Side-chain replacements in a minibinder against an SgcJ/EcaC family oxidoreductase

The target was an SgcJ/EcaC family oxidoreductase from Pseudomonadota, or possibly one domain of it: MSQDPVQVVMQMIKAWDDRDGDKIADLFTEDGVLHSMMIDPIKGRENIRPRMKFLVDNASYMKIEPRNIAVKGNTVFLERTDNFTFKGHSGKVPVVGVLEIRDGKVAEWREYYDRKELLEAMGVGEDF

The starting design was a 92-residue minibinder: SSSKEAVKRLQKIFKEMGKVLEVLEEEILTDEEVDLKIAEALFENKKGALPKDENGNSILIVATPIIIDGEELYRVYTFLAKPAEEVLEEQQ

The site centred on a target strand running from Pro66 to Lys72. The binder's second strand paired with it through backbone hydrogen bonds from Ile59, Ile61 and Ala63. The binder's first helix lay against Val6, Gln7 and Met10 of a target helix, while its second helix covered target Ala70 and Phe77 and formed salt bridges with target Lys72. Every structure and binding outcome described here was computed rather than measured.

Each candidate was made by replacing binder residues in the current lead, the best design up to that point.

1. The first candidate carried Leu50→Glu/Leu60→Lys. Leu50 sat in a loop without lasting target contact, while Leu60, in the second strand, rested on target Ile69. The result was a large predicted loss, and the starting design was kept. The candidate could not be placed reliably on the target. A charged lysine was probably a poor partner for nonpolar isoleucine, although the loop replacement may also have contributed.

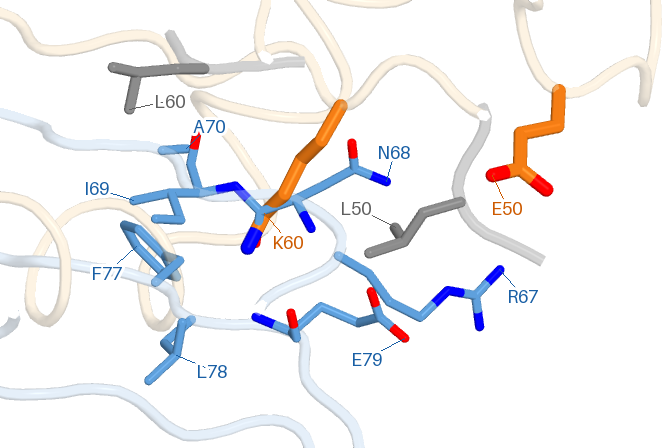
Leu60→Lys/Leu50→Glu overlaid on the lead's pose near target Arg67, Ile69 and Phe77, with old side chains gray, new ones orange and target residues blue. Only one of the repeated predictions is pictured each time, with dashes for its possible hydrogen bonds; a bond that most other predictions lack is treated as absent in the text.

2. Val62→Leu/Ala63→Tyr altered the second strand, where Val62 touched target Val71 and the Ala63 backbone hydrogen-bonded to target Val71 and Gly73. Predicted binding was weaker, so neither replacement was retained. No dependable binding geometry emerged. Both new side chains were larger, and either might have crowded the paired strands.

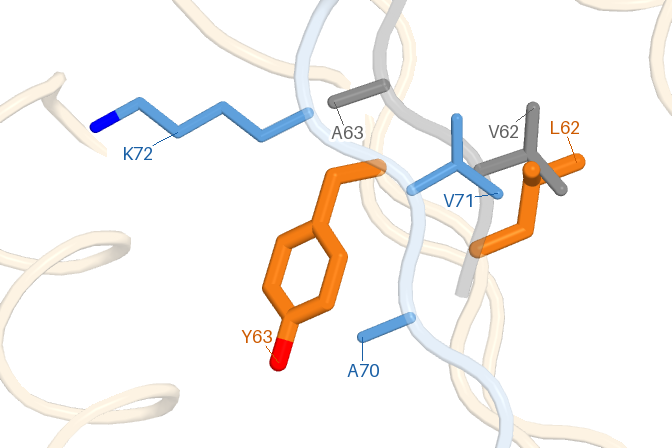
Ala63→Tyr/Val62→Leu beside target Ala70, Val71 and Lys72.

3. Next came Leu10→Arg/Ile59→Val. Leu10 in the first helix lay against target Val6, and Ile59 used its backbone to bond with target Asn68 and Ile69. The pair was predicted to be strongly deleterious and was dropped. The binder's position became uncertain. Since valine can make the same backbone bonds as isoleucine, the likelier cause was arginine's charge in a hydrophobic contact.

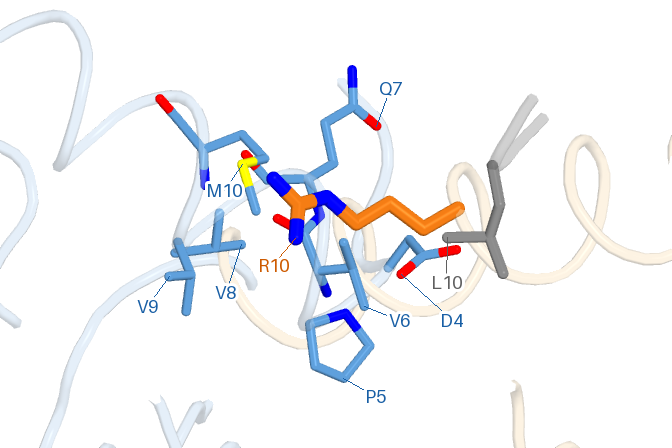
Leu10→Arg overlaid on the lead's pose near target Val6, Gln7 and Met10.

4. Asp35→Glu/Leu42→Glu changed two residues of the second helix. Asp35 had formed a salt bridge with target Lys72, and Leu42 had leaned on target Phe77. Predicted binding was greatly reduced, leaving the current lead in place. There was no trustworthy arrangement to inspect. Position 35 kept its charge, so suspicion fell mainly on placing a carboxylate against an aromatic ring at position 42.

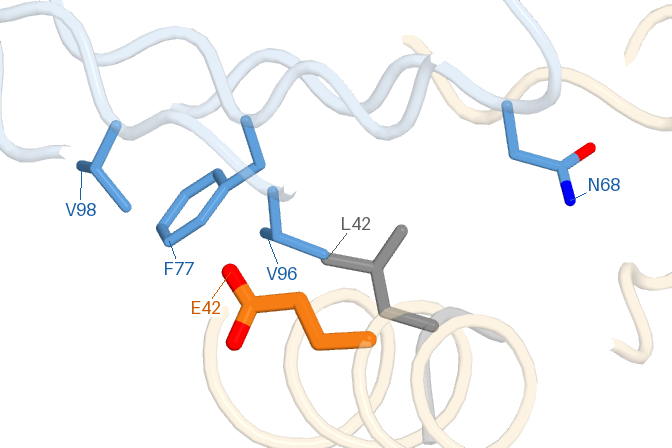
Leu42→Glu overlaid on the lead's pose near target Asn68, Phe77 and Val96.

5. In Ile38→Arg/Ser58→Ala, the isoleucine of the second helix had covered target Ala70 and Phe77. The serine of the second strand had touched target Arg67 and hydrogen-bonded to its backbone. The modelled interface deteriorated sharply, and the candidate was set aside. Its placement was unresolved, plausibly because arginine suited the nonpolar patch poorly, though losing the serine hydroxyl could also have mattered.

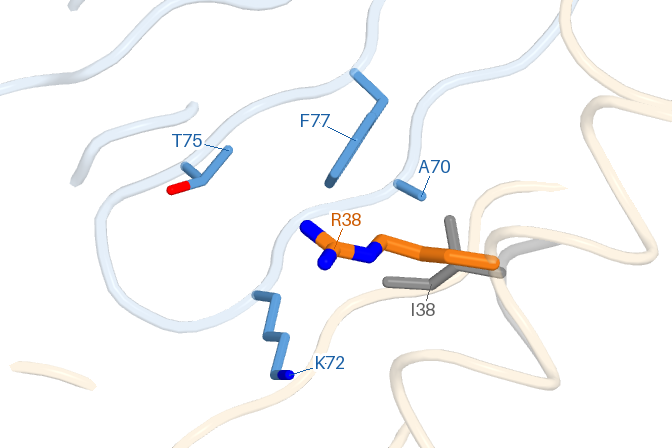
Ile38→Arg overlaid on the lead's pose near target Ala70, Lys72 and Phe77.

6. Phe43→Glu replaced a residue of the second helix that had no persistent contact with the target. Predicted binding was essentially unchanged, and the current lead stayed. Glu43 did not engage the target either, which may explain why a charge was tolerated here. Hydrogen bonds from binder Ser58, Ile59 and Ala63 to target Arg67, Asn68 and Gly73, respectively, disappeared without evident cost.

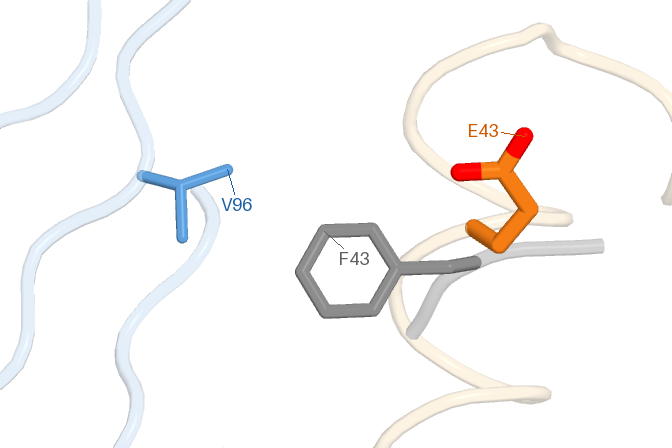
Phe43→Glu shown with target Val96.

7. Leu42→Ala/Ala49→Ser combined a change to the leucine on target Phe77 with one at a loop position lacking a regular target partner. A predicted loss followed, and both were discarded. The complex could not be modelled with confidence. Alanine is nonpolar but short, so this result and candidate 4 together suggested that position 42 needed hydrophobic bulk, although neither tested it alone.

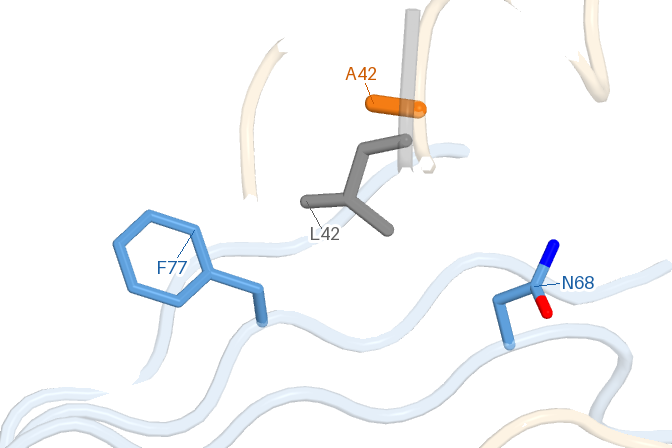
Leu42→Ala beside target Asn68 and Phe77.

8. Ile13→Leu/Pro51→Phe involved binder Ile13, which met target Gln7 from the first helix, and a loop proline with no stable target contact. The combination was predicted to be deleterious and went no further. With the binding mode uncertain, contacts offered no explanation. Leucine's different branching might have fitted less well, or removing proline might have loosened the loop.

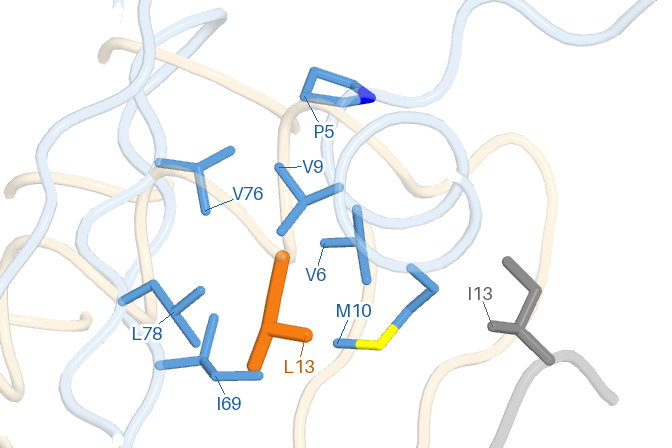
Ile13→Leu overlaid on the lead's pose near target Val6, Val9 and Met10.

9. Asp31→Gly/Ala81→Tyr altered the second helix and third strand. Asp31 had been salt-bridged to target Lys72, while Ala81 had no consistent partner on the target. Predicted binding was much stronger, and this candidate became the current lead. Gly31 only grazed target Lys72, but Tyr81 hydrogen-bonded to the backbone of target Arg67 and lay against target Ile69. Tyrosine's ring and hydroxyl probably suited this mix of nonpolar surface and backbone, though the two replacements were not tested separately.

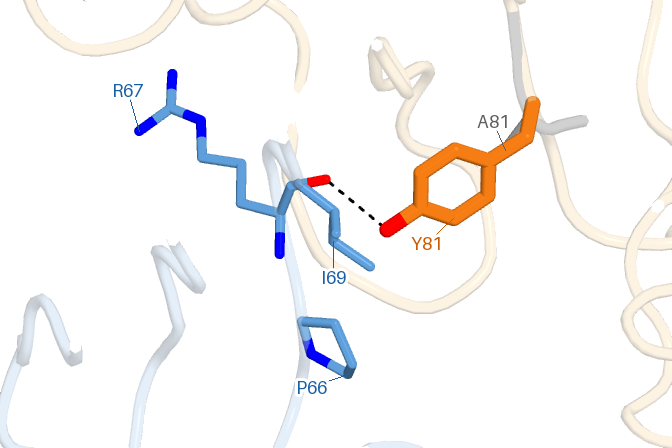
Ala81→Tyr beside target Pro66, Arg67 and Ile69.

10. Leu60→Ile exchanged the strand residue resting on target Ile69 for its isomer. This brought a large predicted loss, so leucine was retained. No reliable complex was obtained. Because size and hydrophobicity hardly changed, shape seemed to be the issue: isoleucine branches nearer the backbone and may not have fitted the same space.

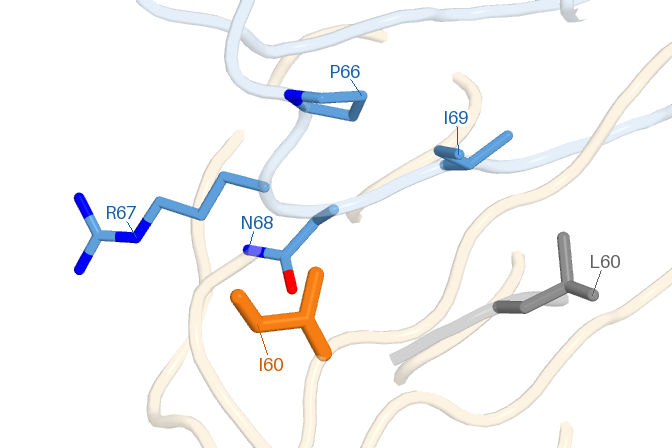
Leu60→Ile overlaid on the lead's pose near target Arg67, Asn68 and Ile69.

11. Gly18→Asn/Leu60→Phe again replaced the leucine on target Ile69, along with a loop glycine that made no sustained target contact. Predicted binding was far weaker, and the pair was rejected. The binder found no well-defined position. Losing a flexible glycine may have hurt, but the results with lysine, isoleucine and phenylalanine were all consistent with a close fit around Leu60.

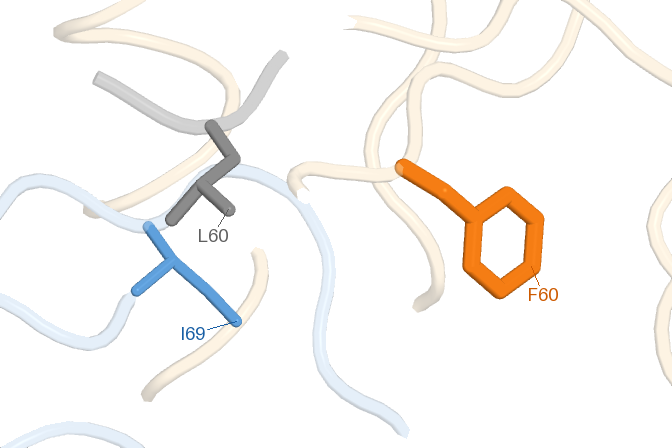
Leu60→Phe overlaid on the lead's pose near target Ile69.

12. Val34→Leu/Ile38→Val affected successive turns of the second helix, where Val34 touched target Lys72 and Ile38 covered target Ala70 and Phe77. The modelled interface deteriorated severely, and the current lead was kept. The new contacts could not be established. Lengthening one side chain while shortening its neighbour may have spoiled the helix's fit, even though both stayed nonpolar.

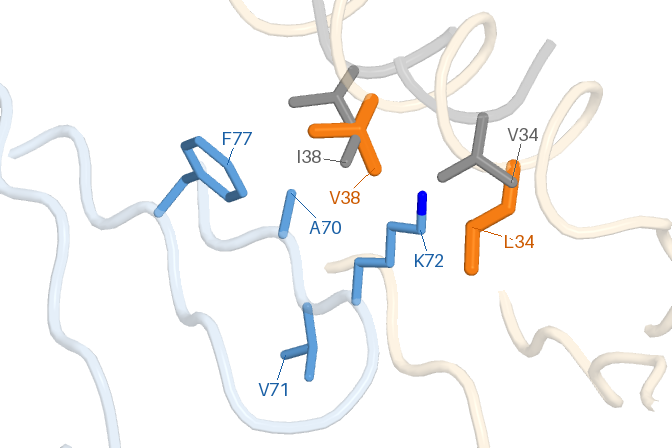
Ile38→Val/Val34→Leu beside target Ala70, Lys72 and Phe77.

13. Ile59→Thr changed a second-strand residue whose backbone bonded to target Asn68 and Ile69. The replacement was predicted to be beneficial and entered the current lead. Thr59 kept those bonds and added a backbone-to-backbone bond with target Arg67, while binder Ile13 gained contact with target Met10. Threonine retains the branching that favors strands but is smaller and more polar, which perhaps let the strands settle together better.

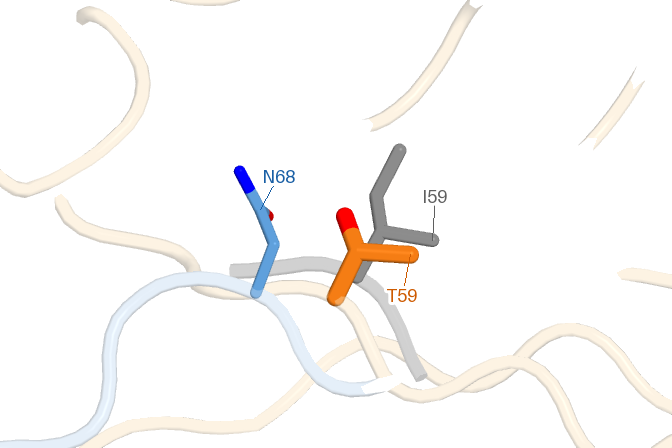
Ile59→Thr beside target Asn68.

14. Arg9→Gln/Val34→Ile followed. Arg9 in the first helix had only brushed target Asp4, and Val34 had rested against target Lys72. Predicted binding was greatly reduced, and neither replacement was carried forward. Gln9 had no lasting target contact, while Ile34 still touched the lysine. These small differences did not explain so large an effect, though extra bulk at position 34 was a feature shared with candidate 12.

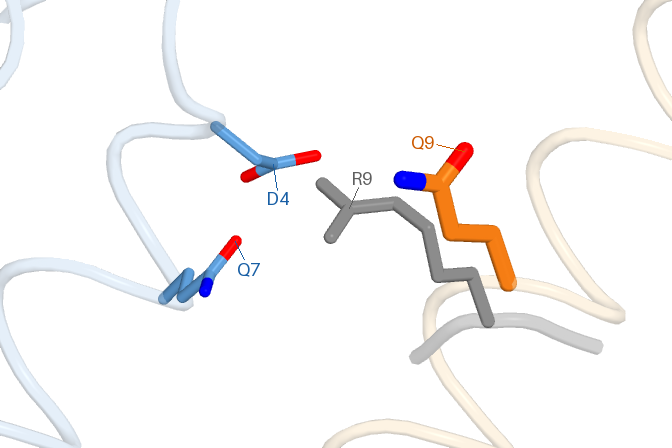
Arg9→Gln shown with target Asp4 and Gln7.

15. Lys19→Tyr/Ser58→Trp introduced two aromatic residues. Lys19 in the first strand had no regular target contact, whereas Ser58 touched target Arg67 and bonded to its backbone. A predicted gain made this the current lead. Tyr19 lay on target Pro66 and Trp58 on target Arg67. Binder Met17 also reached target Lys14, and the contact of Tyr81 with target Ile69 reappeared. Rings pack well against proline and arginine, so either or both may have outweighed the loss of hydrogen bonds from positions 58 and 59 to target Arg67.

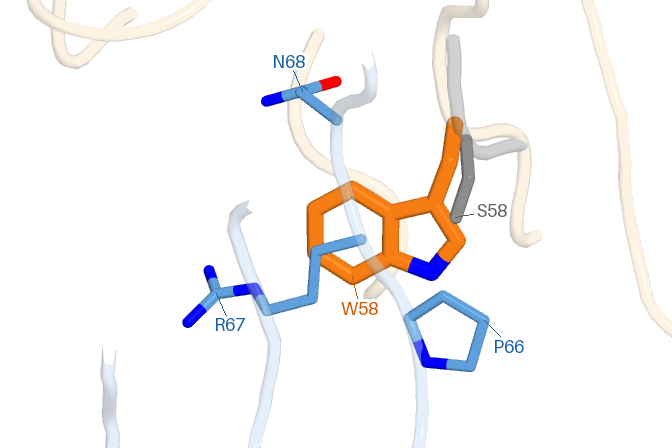
Ser58→Trp beside target Pro66, Arg67 and Asn68.

16. Tyr19→Arg/Ile38→Met replaced the ring on target Pro66 and the isoleucine on target Ala70 and Phe77. The pair was predicted to be highly deleterious and was not adopted. No convincing placement emerged. Removing the ring may have contributed, and flexible methionine, like arginine and valine before it, may have been a poor match for the space Ile38 filled.

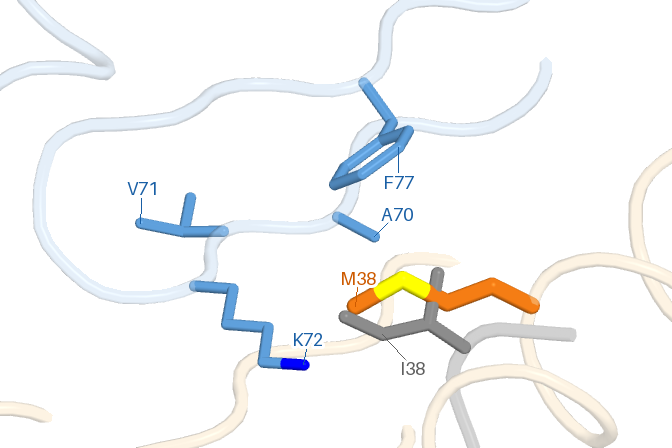
Ile38→Met beside target Ala70, Lys72 and Phe77.

17. Arg9→Leu/Gly31→Ala changed two helical residues with only glancing contacts, to target Asp4 and Lys72 respectively. The combination was predicted to be neutral, so the current lead remained. Leu9 skimmed target Gln7, Ala31 scarcely reached target Lys72, and a backbone hydrogen bond from binder Ala41 to target Asn68 was lost. Both replaced positions appeared peripheral, which pointed further toward Val34→Ile as the problem in candidate 14.

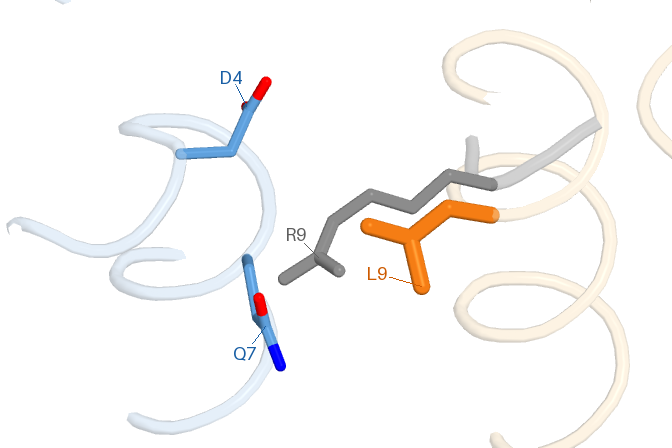
Arg9→Leu shown with target Asp4 and Gln7.

18. Tyr81→Met replaced the third-strand tyrosine, which by then hydrogen-bonded to the backbones of target Pro66 and Arg67 and rested on target Ile69. Predicted binding was much weaker, and tyrosine was kept. Met81 made no stable target contact. Binder Leu42 and the Thr59 backbone lost their contacts with target Asn68, although Thr59 formed a different hydrogen bond to it. This single replacement showed that Tyr81 mattered, presumably because methionine offers neither a rigid ring nor a hydroxyl.

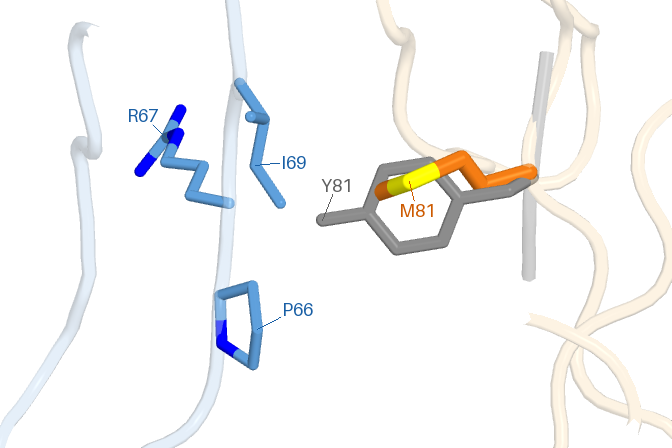
Tyr81→Met shown with target Pro66, Arg67 and Ile69.

The best design overall was candidate 15, which carried Lys19→Tyr/Asp31→Gly/Ser58→Trp/Ile59→Thr/Ala81→Tyr. Its interface was modelled with confidence, and its predicted binding was far stronger than that of the starting design.

Its sequence was: SSSKEAVKRLQKIFKEMGYVLEVLEEEILTGEEVDLKIAEALFENKKGALPKDENGNWTLIVATPIIIDGEELYRVYTFLYKPAEEVLEEQQ

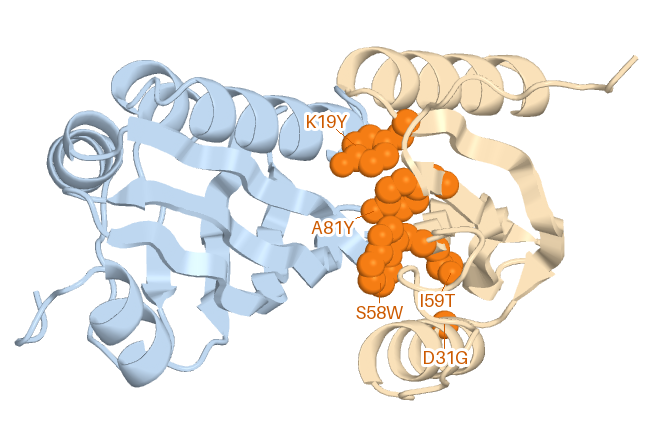
The whole final complex, with the target pale blue, the binder pale orange and side chains that differ from the start as orange spheres.

Against this target, the predictions favored a binder strand paired with the target's strand through the backbones of positions 59, 61 and 63, with threonine preferred to isoleucine at 59. They also favored aromatic side chains around target Pro66, Arg67 and Ile69. The clearest case was binder Tyr81, which combined packing with hydrogen bonds to the target backbone, while Tyr19 and Trp58 were supported as a pair.

Around that strand, the favored designs kept closely fitted nonpolar side chains: Leu60 on target Ile69, Ile38 and Leu42 on target Phe77, and binder Leu10, Ile13, Phe14 and Met17 along the target helix. At target Lys72 they kept a small Val34 and an acidic Asp35, but did without the salt bridge from position 31. Binder positions 9, 31 and 43 tolerated some change.

The predictions argued most directly against changing the shape of Leu60 or giving up Tyr81. On the less certain evidence of paired replacements, they also favored avoiding charge at binder positions 10, 38, 42 and 60, shorter side chains at 38 and 42, and added bulk at 34, 62 and 63.